# Redesigning a minibinder for a bacterial BAG domain-containing protein

The binder covered a two-part surface on a bacterial BAG domain-containing protein. One part was a loop running into a proline- and glutamine-bearing helix, and the other was a glycine-rich loop leading to a pair of arginines.

Target sequence: MALLPAPGWSNLPACSTLRAMAGKLSPRAQAKLATLKAATDKVHHVHGLVERYAAVRDPQQAQQLNQPLKRAFRQLKVDLLVEGLDTMSELAGSMEIAAGRGGSRRQKIRILREGVGSLRFQIEQAQRNVVAEDEAEAEREKREAERQAEQKEDD

Starting binder, 87 residues: SFEDYLNKIEKQAMSPTTIDDFADYVNDALEIAEDDLSDEQLEKLIRRLAKVGKKILGLSPKQFEKMALASGGLSSRIRRIIRKALA

The two are predicted to dock like this:
């Protein structure tokens, strides 16, 4: 079972809401949402690797997954950095370091699961912020146009 | 079977060539096994791993115990069983 973020966060239904609104959003907002959707897919892929690592019952296979995990988080770090998602990129870098550490396997699994959950949460919050910012911009433009129309009528 | 499991672990535990790699294997093996094995079964597993450590790295039981406990990642249950198995 995949790790879930904090209680009260049920953002998979929000995916259908984002889809319904995509045609109403500015081109700039649409591009931002496309970037965040791509980031979600990459985090989902890495989450699968973390859960494969957690499910392994053979110690040799577990050790063999350390380098693939490191590489996956390093690639995620680079991908997020290129897309301008700096805070998320830093978190992916911390995950790369955690994947490479020796010591407690249980602690490593917990850290990697918590990090994936945090990445998912941050991406979903960013998606909501994009929609909210676009709606606020549209409202400001509408209000400004109304003020300009009122000025012309007074003249 | 449990004996087949022990034989597989013993074979895998022979692969490391350094004490650090052996310690990593031992810790992973014990953490994975803890959820599935009884205390008695864990005791047998630990004795088998200690025999491998003696064979491949010349570790005494005390050296093996010190190595296994150094990581800090093993539960109090596993730590107690290690001390019992090697006493």
């Amino acid at each position: 079972m995949a790790l879930l973020p904090a209680p009260g966060w049920s953002n998979l239904p929000a995916c259908s809401t984002l889809r319904a609104m995509a045609g109403k959003l500015s081109p700039r907002a649409q591009a931002k949402l496309a970037t965040l959707k791509a980031a979600t897919d990459k985090v989902h892929h890495v989450h699968g690797l973390v859960e494969r690592y957690a499910a392994v019952r053979d110690p040799q296979q577990a050790q063999q997954l350390n380098q693939p995990l490191k590489r996956a988080f390093r690639q995620l770090k680079v991908d997020l950095l290129v897309e301008g998602l700096d805070t998320m990129s830093e978190l992916a870098g911390s995950m790369e370091i955690a994947a490479g550490r020796g010591g407690s396997r249980r602690q490593k699994i917990r850290i990697l699961r918590e990090g994936v959950g945090s990445l998912r949460f941050q991406i979903e919050q960013a998606q909501r912020n994009v929609v909210a910012e676009d709606e606020a911009e549209a409202e400001r433009e509408k209000r400004e146009a109304e003020r300009q129309a009122e000025q012309k009528e007074d003249d | 079977s449990f004996e087949d499991y022990l034989n597989k672990i013993e074979k895998q535990a022979m692969s490391p060539t350094t004490i650090d790699d052996f310690a990593d294997y031992v810790n992973d093996a014990l953490e994975i096994a803890e959820d599935d094995l009884s205390d008695e079964q864990l005791e047998k597993l630990i004795r088998r791993l200690a025999k491998v450590g003696k064979k491949i790295l010349g570790l005494s039981p005390k050296q093996f115990e010190k190595m296994a406990l150094a990581s800090g990642g093993l539960s109090s249950r596993i730590r107690r069983i290690i001390r019992k198995a090697l006493a």

The binder's second helix made most of the contacts, facing target R57, P59, Q63 and S104 to R106. All structures and binding effects here were computed rather than measured, and may be mistaken. Each design was built on and compared with the incumbent, the best design up to that point. Replacements always refer to the binder.

## I32L+I56R

Binder I32 lay against target R57, P59 and R105, with a backbone hydrogen bond to R57, while I56 in the third helix had no lasting target contact. Predicted affinity was essentially unchanged, and the starting design remained the incumbent. L32 kept the same contacts, as might be expected of a similarly sized hydrophobic residue, and R56 stayed off the interface.

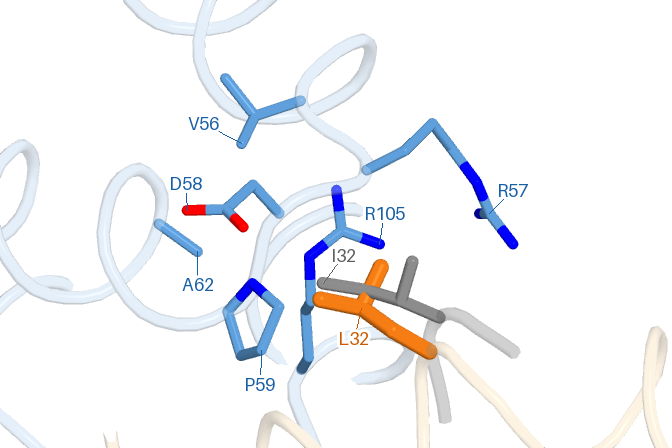
I32L is shown near target R57, P59 and R105, with the old side chain gray, the new one orange and target residues blue. Only one of the repeated predictions is pictured each time, with dashes for its possible hydrogen bonds; only those that persist from model to model count as bonds in the text.

## A29S+I32A

Binder A29 and I32, in the second helix, both rested on target P59. Predicted affinity decreased sharply, and the pair was discarded. The variant could not be placed reliably on the target. Adding a hydroxyl and shortening I32 probably weakened the nonpolar cover over the proline.

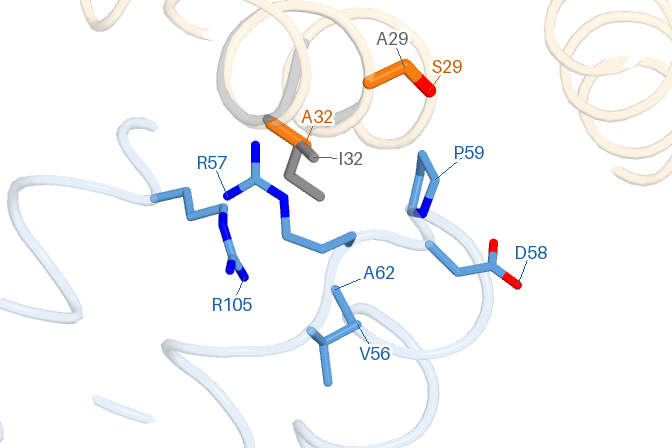
A29S+I32A is overlaid on the earlier pose near target R57, P59 and R105.

## Y25F+I32M

Binder Y25 leaned on target P59 and Q63, and I32 met P59 from further along the helix. This design was predicted to bind more weakly and was dropped. Its position on the target was uncertain, so the contacts could not separate the loss of the tyrosine hydroxyl from the effect of methionine.

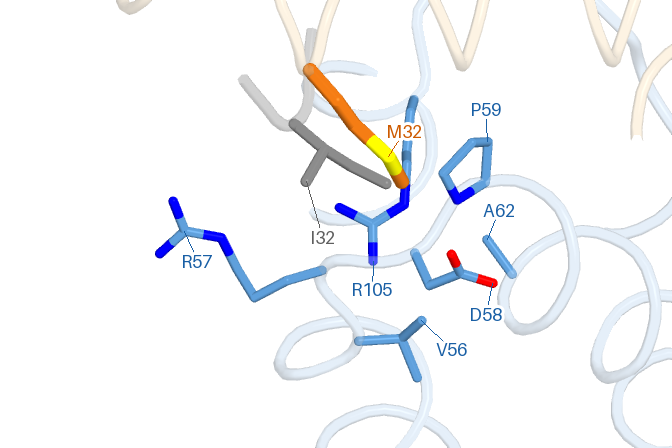
I32M is shown among target R57, P59 and R105.

## Y25R+D35E

Binder Y25 contacted target P59 and Q63, while D35 formed a salt bridge with target R106. A large decrease in predicted affinity ruled the design out. No dependable binding arrangement emerged. Arginine may have been a poor substitute for an aromatic ring against the proline.

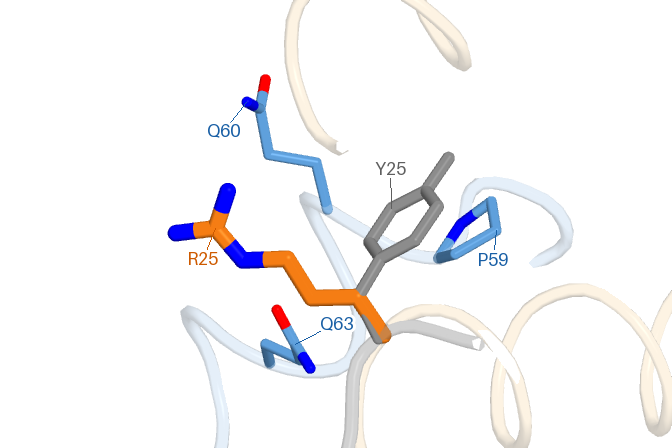
Y25R is overlaid on the earlier pose beside target P59, Q60 and Q63.

## D24N+D35E

Binder D24, in the second helix, only grazed target Q63, and D35 paired with target R106. Predicted affinity held about level, leaving the incumbent in place. N24 hydrogen-bonded through its backbone to Q63 and also reached the backbone of target G103. E35 switched to target R57, while binder E31 formed a salt bridge with R106, apparently without net benefit.

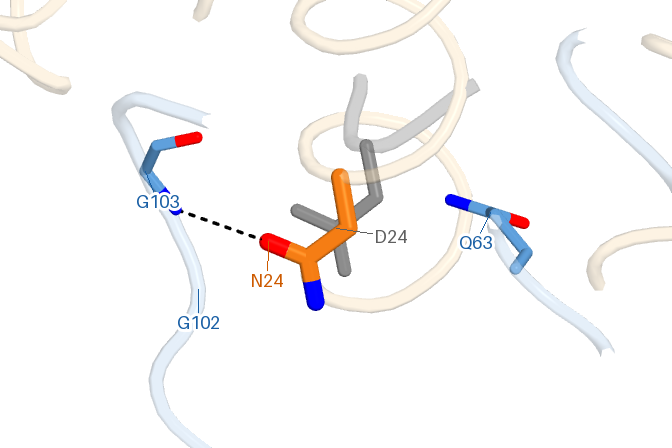
D24N is shown near target Q63, G102 and G103.

## P16L+S38T

Binder P16 and S38 sat in loops, neither in sustained contact with the target. The variant was predicted to bind about as tightly as the incumbent and was not kept. The new side chains also stayed clear of the target, which probably explained the tolerance.

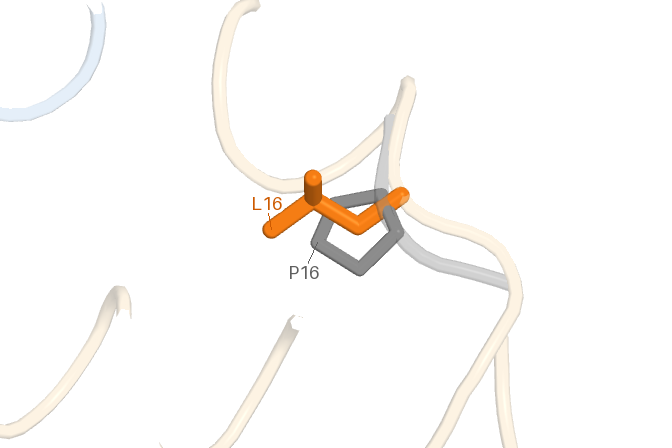
P16L is shown with no target residue close enough to draw.

## E31D+D35E

Binder E31 lay along target S104 and R105 and hydrogen-bonded to the backbone of R105 and R106, while D35 paired with R106. Predicted affinity increased greatly, and this design became the incumbent. D31 formed salt bridges with both R105 and R106, and E35 with target R57. Binder D24 and N27 also settled against target G102 and G103, respectively.

The shorter acid at 31 seemed to fit the arginine pair, while the longer one at 35 reached the other part of the site. D35E had brought no gain alongside D24N, which pointed toward E31D or the combination, though neither replacement was tried alone.

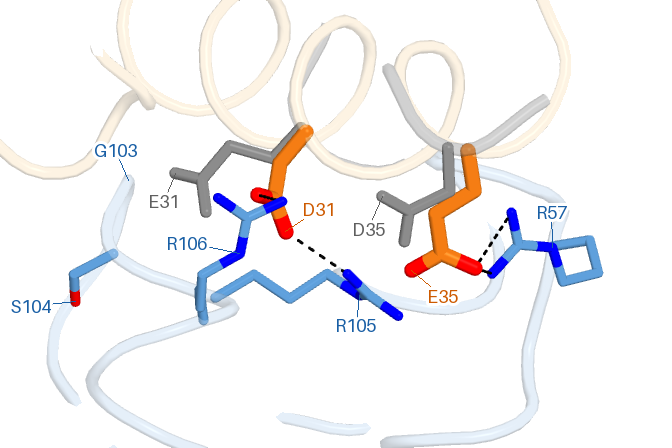
E31D+D35E is shown with target R57, S104, R105 and R106.

## D28L+I32M

Binder D28, midway along the second helix, brushed target Q63 and G103 to R105, while I32 lay against R57, P59 and R105. The design was predicted to bind more tightly and took over as incumbent. L28 nestled against target P59, A62, Q63 and R105, and M32 added target D58 to the isoleucine's partners. Binder D24 gained hydrogen bonds to target Q63 and N66, although Y25 lost touch with Q63.

Leucine probably suited the proline, alanine and nonpolar side-chain stems better than a charged residue did. Methionine's share was unclear, since it had also appeared in the design with Y25F, which was predicted to bind more weakly.

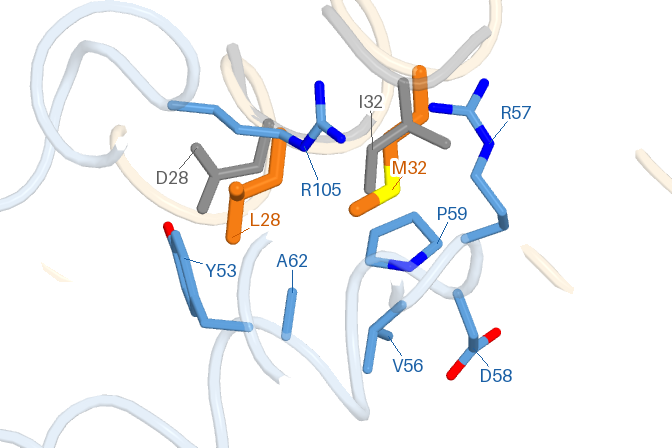
D28L+I32M is shown with target R57, D58, P59, A62 and R105.

## P16L+D24E

Binder P16 now skimmed target Q63, and D24 hydrogen-bonded to target Q63, N66 and the G103 backbone. Predicted affinity hardly moved, so the incumbent stood. L16 remained marginal, while E24 kept the bonds to Q63 and N66 and reached target K108. That new salt bridge may merely have offset the lost bond to G103.

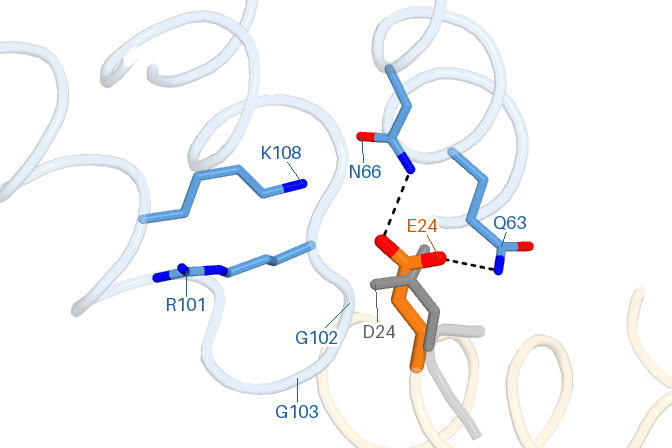
D24E is shown near target Q63, N66, G102, G103 and K108.

## Q12H+A29W

Binder Q12, in the first helix, hydrogen-bonded to target D58 and touched Q60, while A29 sat against target P59. The pair was predicted to bind far more weakly and was set aside. The complex had no reliable arrangement. Tryptophan may have been too bulky for the alanine's space, and histidine may have disturbed the bond to D58.

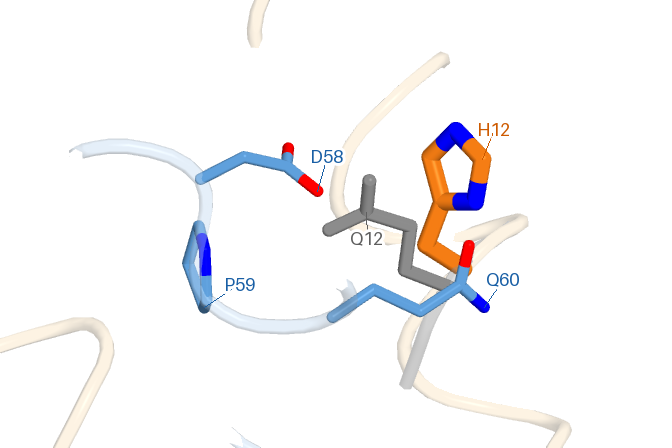
Q12H is overlaid on the earlier pose near target D58, P59 and Q60.

## L28H+G73D

Binder L28 contacted target P59, A62, Q63 and R105, whereas loop residue G73 had only glancing contact with target S104. Predicted affinity decreased steeply, and the incumbent was retained. The binder's placement became uncertain. A polar ring may have fitted poorly into the leucine's niche, or aspartate may have strained a loop that relied on glycine's flexibility.

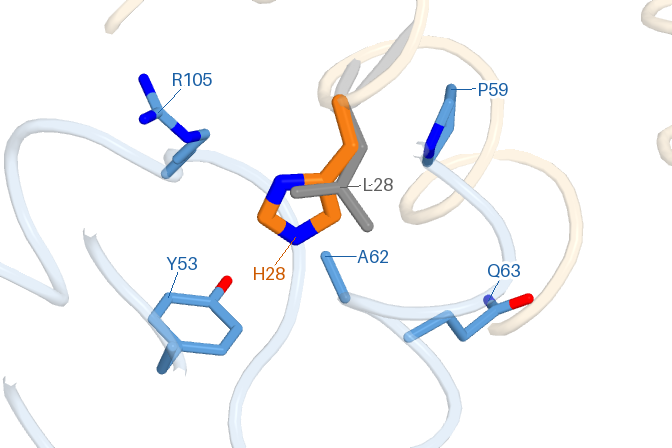
L28H is overlaid on the earlier pose among target P59, A62, Q63 and R105.

## Q12R+D36K

Binder Q12 hydrogen-bonded to target D58, and D36 by now made only faint contact with target R57. Much weaker binding was predicted, and neither replacement was kept. No trustworthy complex was obtained. Although arginine could in principle pair with D58, the added positive charge may have been repelled by R57.

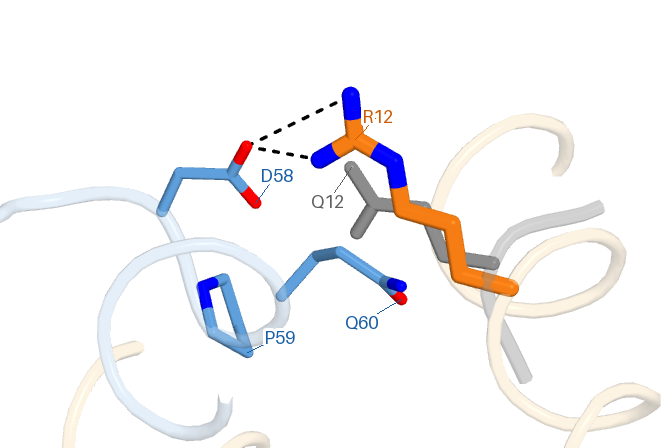
Q12R is shown near target D58, P59 and Q60.

## P16L+Q63E

Binder P16 grazed target Q63, while the binder's own Q63, in its fourth helix, had no persistent target contact. Predicted affinity increased, making this the incumbent. Neither new residue gained a contact, but binder N27 now hydrogen-bonded to the backbone of target G103 and R105 and touched S104. The replaced residues' contacts did not explain the gain. P16L had twice appeared in neutral designs, hinting at an indirect role for Q63E, perhaps through its negative charge.

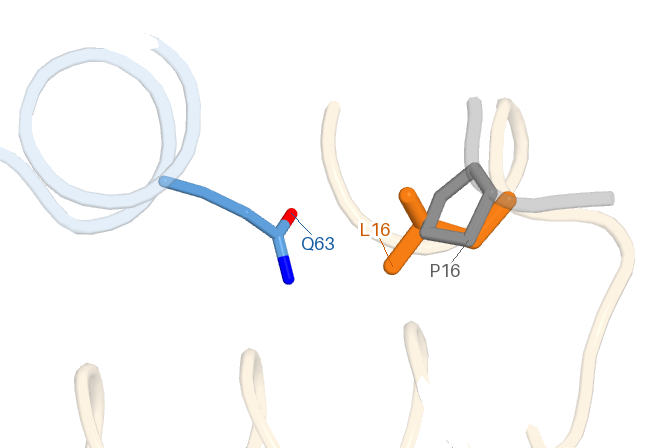
P16L is shown near target Q63.

## D31E+M32I

Binder D31 paired with target R105 and R106, and M32 spanned target R57, D58, P59 and R105. With both starting residues restored, predicted affinity decreased, so the incumbent stayed. E31 returned to backbone hydrogen bonds without the salt bridges, and I32 no longer touched D58. Binder D24 and N27 also lost their bonds to target G103. The longer acid probably fitted less well, though isoleucine may have contributed.

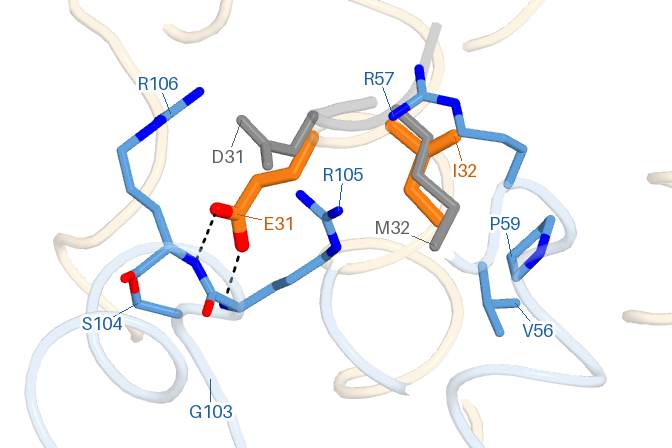
D31E+M32I is shown with target R57, P59, S104, R105 and R106.

## Y25R+E35A

Binder Y25 rested on target P59, and E35 held a salt bridge to target R57. The design was predicted to bind much more weakly and was rejected. As with the earlier Y25R design, its placement was unreliable. That repetition cast suspicion on arginine at 25, but alanine also removed a charge partner for R57.

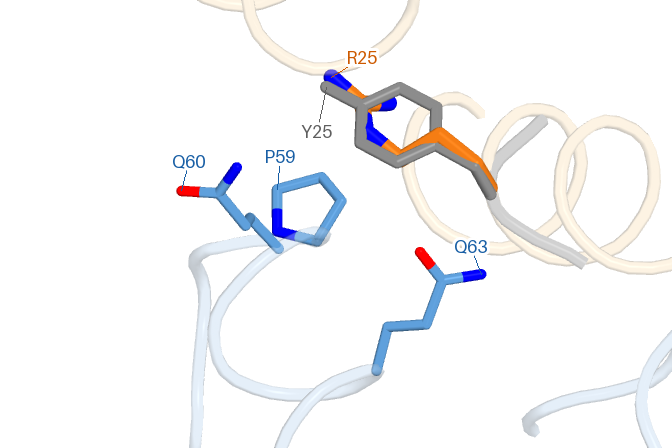
Y25R is overlaid on the earlier pose near target P59, Q60 and Q63.

## D31Q+G73D

Binder D31 engaged target R105 and R106, while G73 lay at the fringe of target S104 and R106. There was a large decrease in predicted affinity, and the incumbent was unchanged. Q31 hydrogen-bonded to the backbone of target G103 and R105, and both new residues touched S104. Losing the salt bridges was a likely cost, although G73D had now featured in two steep declines.

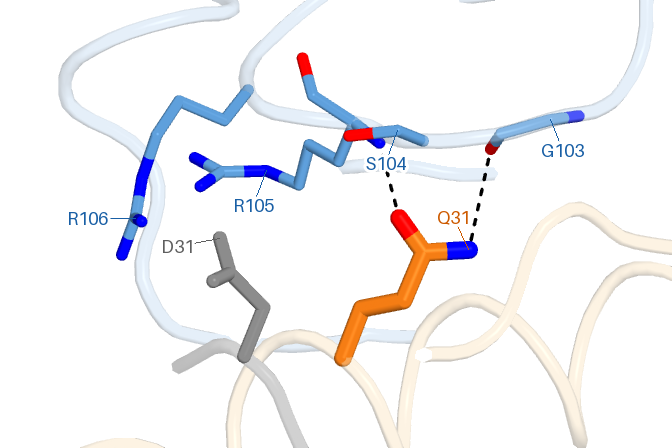
D31Q is shown beside target G103, S104, R105 and R106.

## D31W+S75D

Binder D31 was paired with the target's R105 and R106, and loop residue S75 just brushed R106. Far weaker binding was predicted, and the pair was not carried forward. The variant found no well-defined position on the target. Tryptophan probably crowded the site while removing its complementary charge, though S75D could not be cleared of blame.

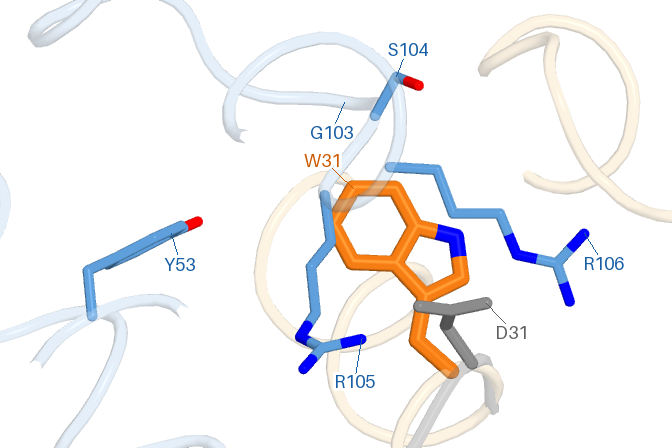
D31W is overlaid on the earlier pose near target S104, R105 and R106.

## What the predictions favored

The best design carried P16L+D28L+E31D+I32M+D35E+Q63E. It had a confidently modelled interface and was predicted to bind far more tightly than the start.

Final binder: SFEDYLNKIEKQAMSLTTIDDFADYVNLALDMAEEDLSDEQLEKLIRRLAKVGKKILGLSPKEFEKMALASGGLSSRIRRIIRKALA

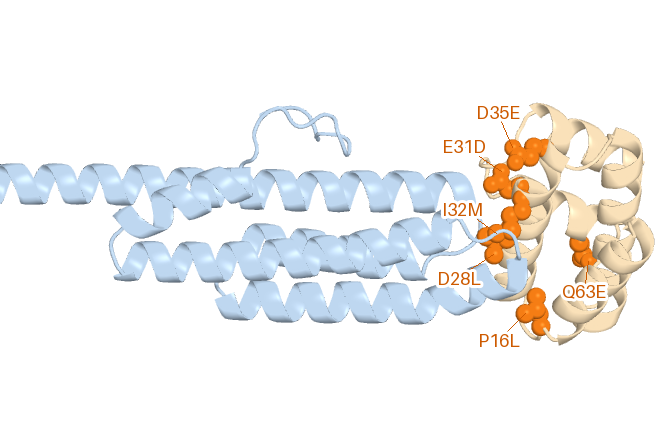
The whole final complex is shown with the target pale blue, the binder pale orange and side chains differing from the start as orange spheres.

The predictions favored a second helix with a nonpolar center and acidic flanks. Around target P59, that meant tyrosine at binder position 25, leucine at 28, a small alanine at 29 and a sizeable hydrophobic residue at 32, supported by I9. Aspartate at 31 suited target R105 and R106, assisted by E34, and glutamate at 35 reached target R57. Polar binder residues completed the rim, with K8 and Q12 at target D58, D24 at target Q63 and N66, and N27 along the G103 to R105 backbone.

Because replacements came in pairs, the warnings are inferences. The predictions argued against lengthening or neutralizing the acid at 31, shrinking 32 to alanine, putting polar or oversized residues at 28 and 29, placing aspartate at 73, and adding positive charge at 12, 25 or 36.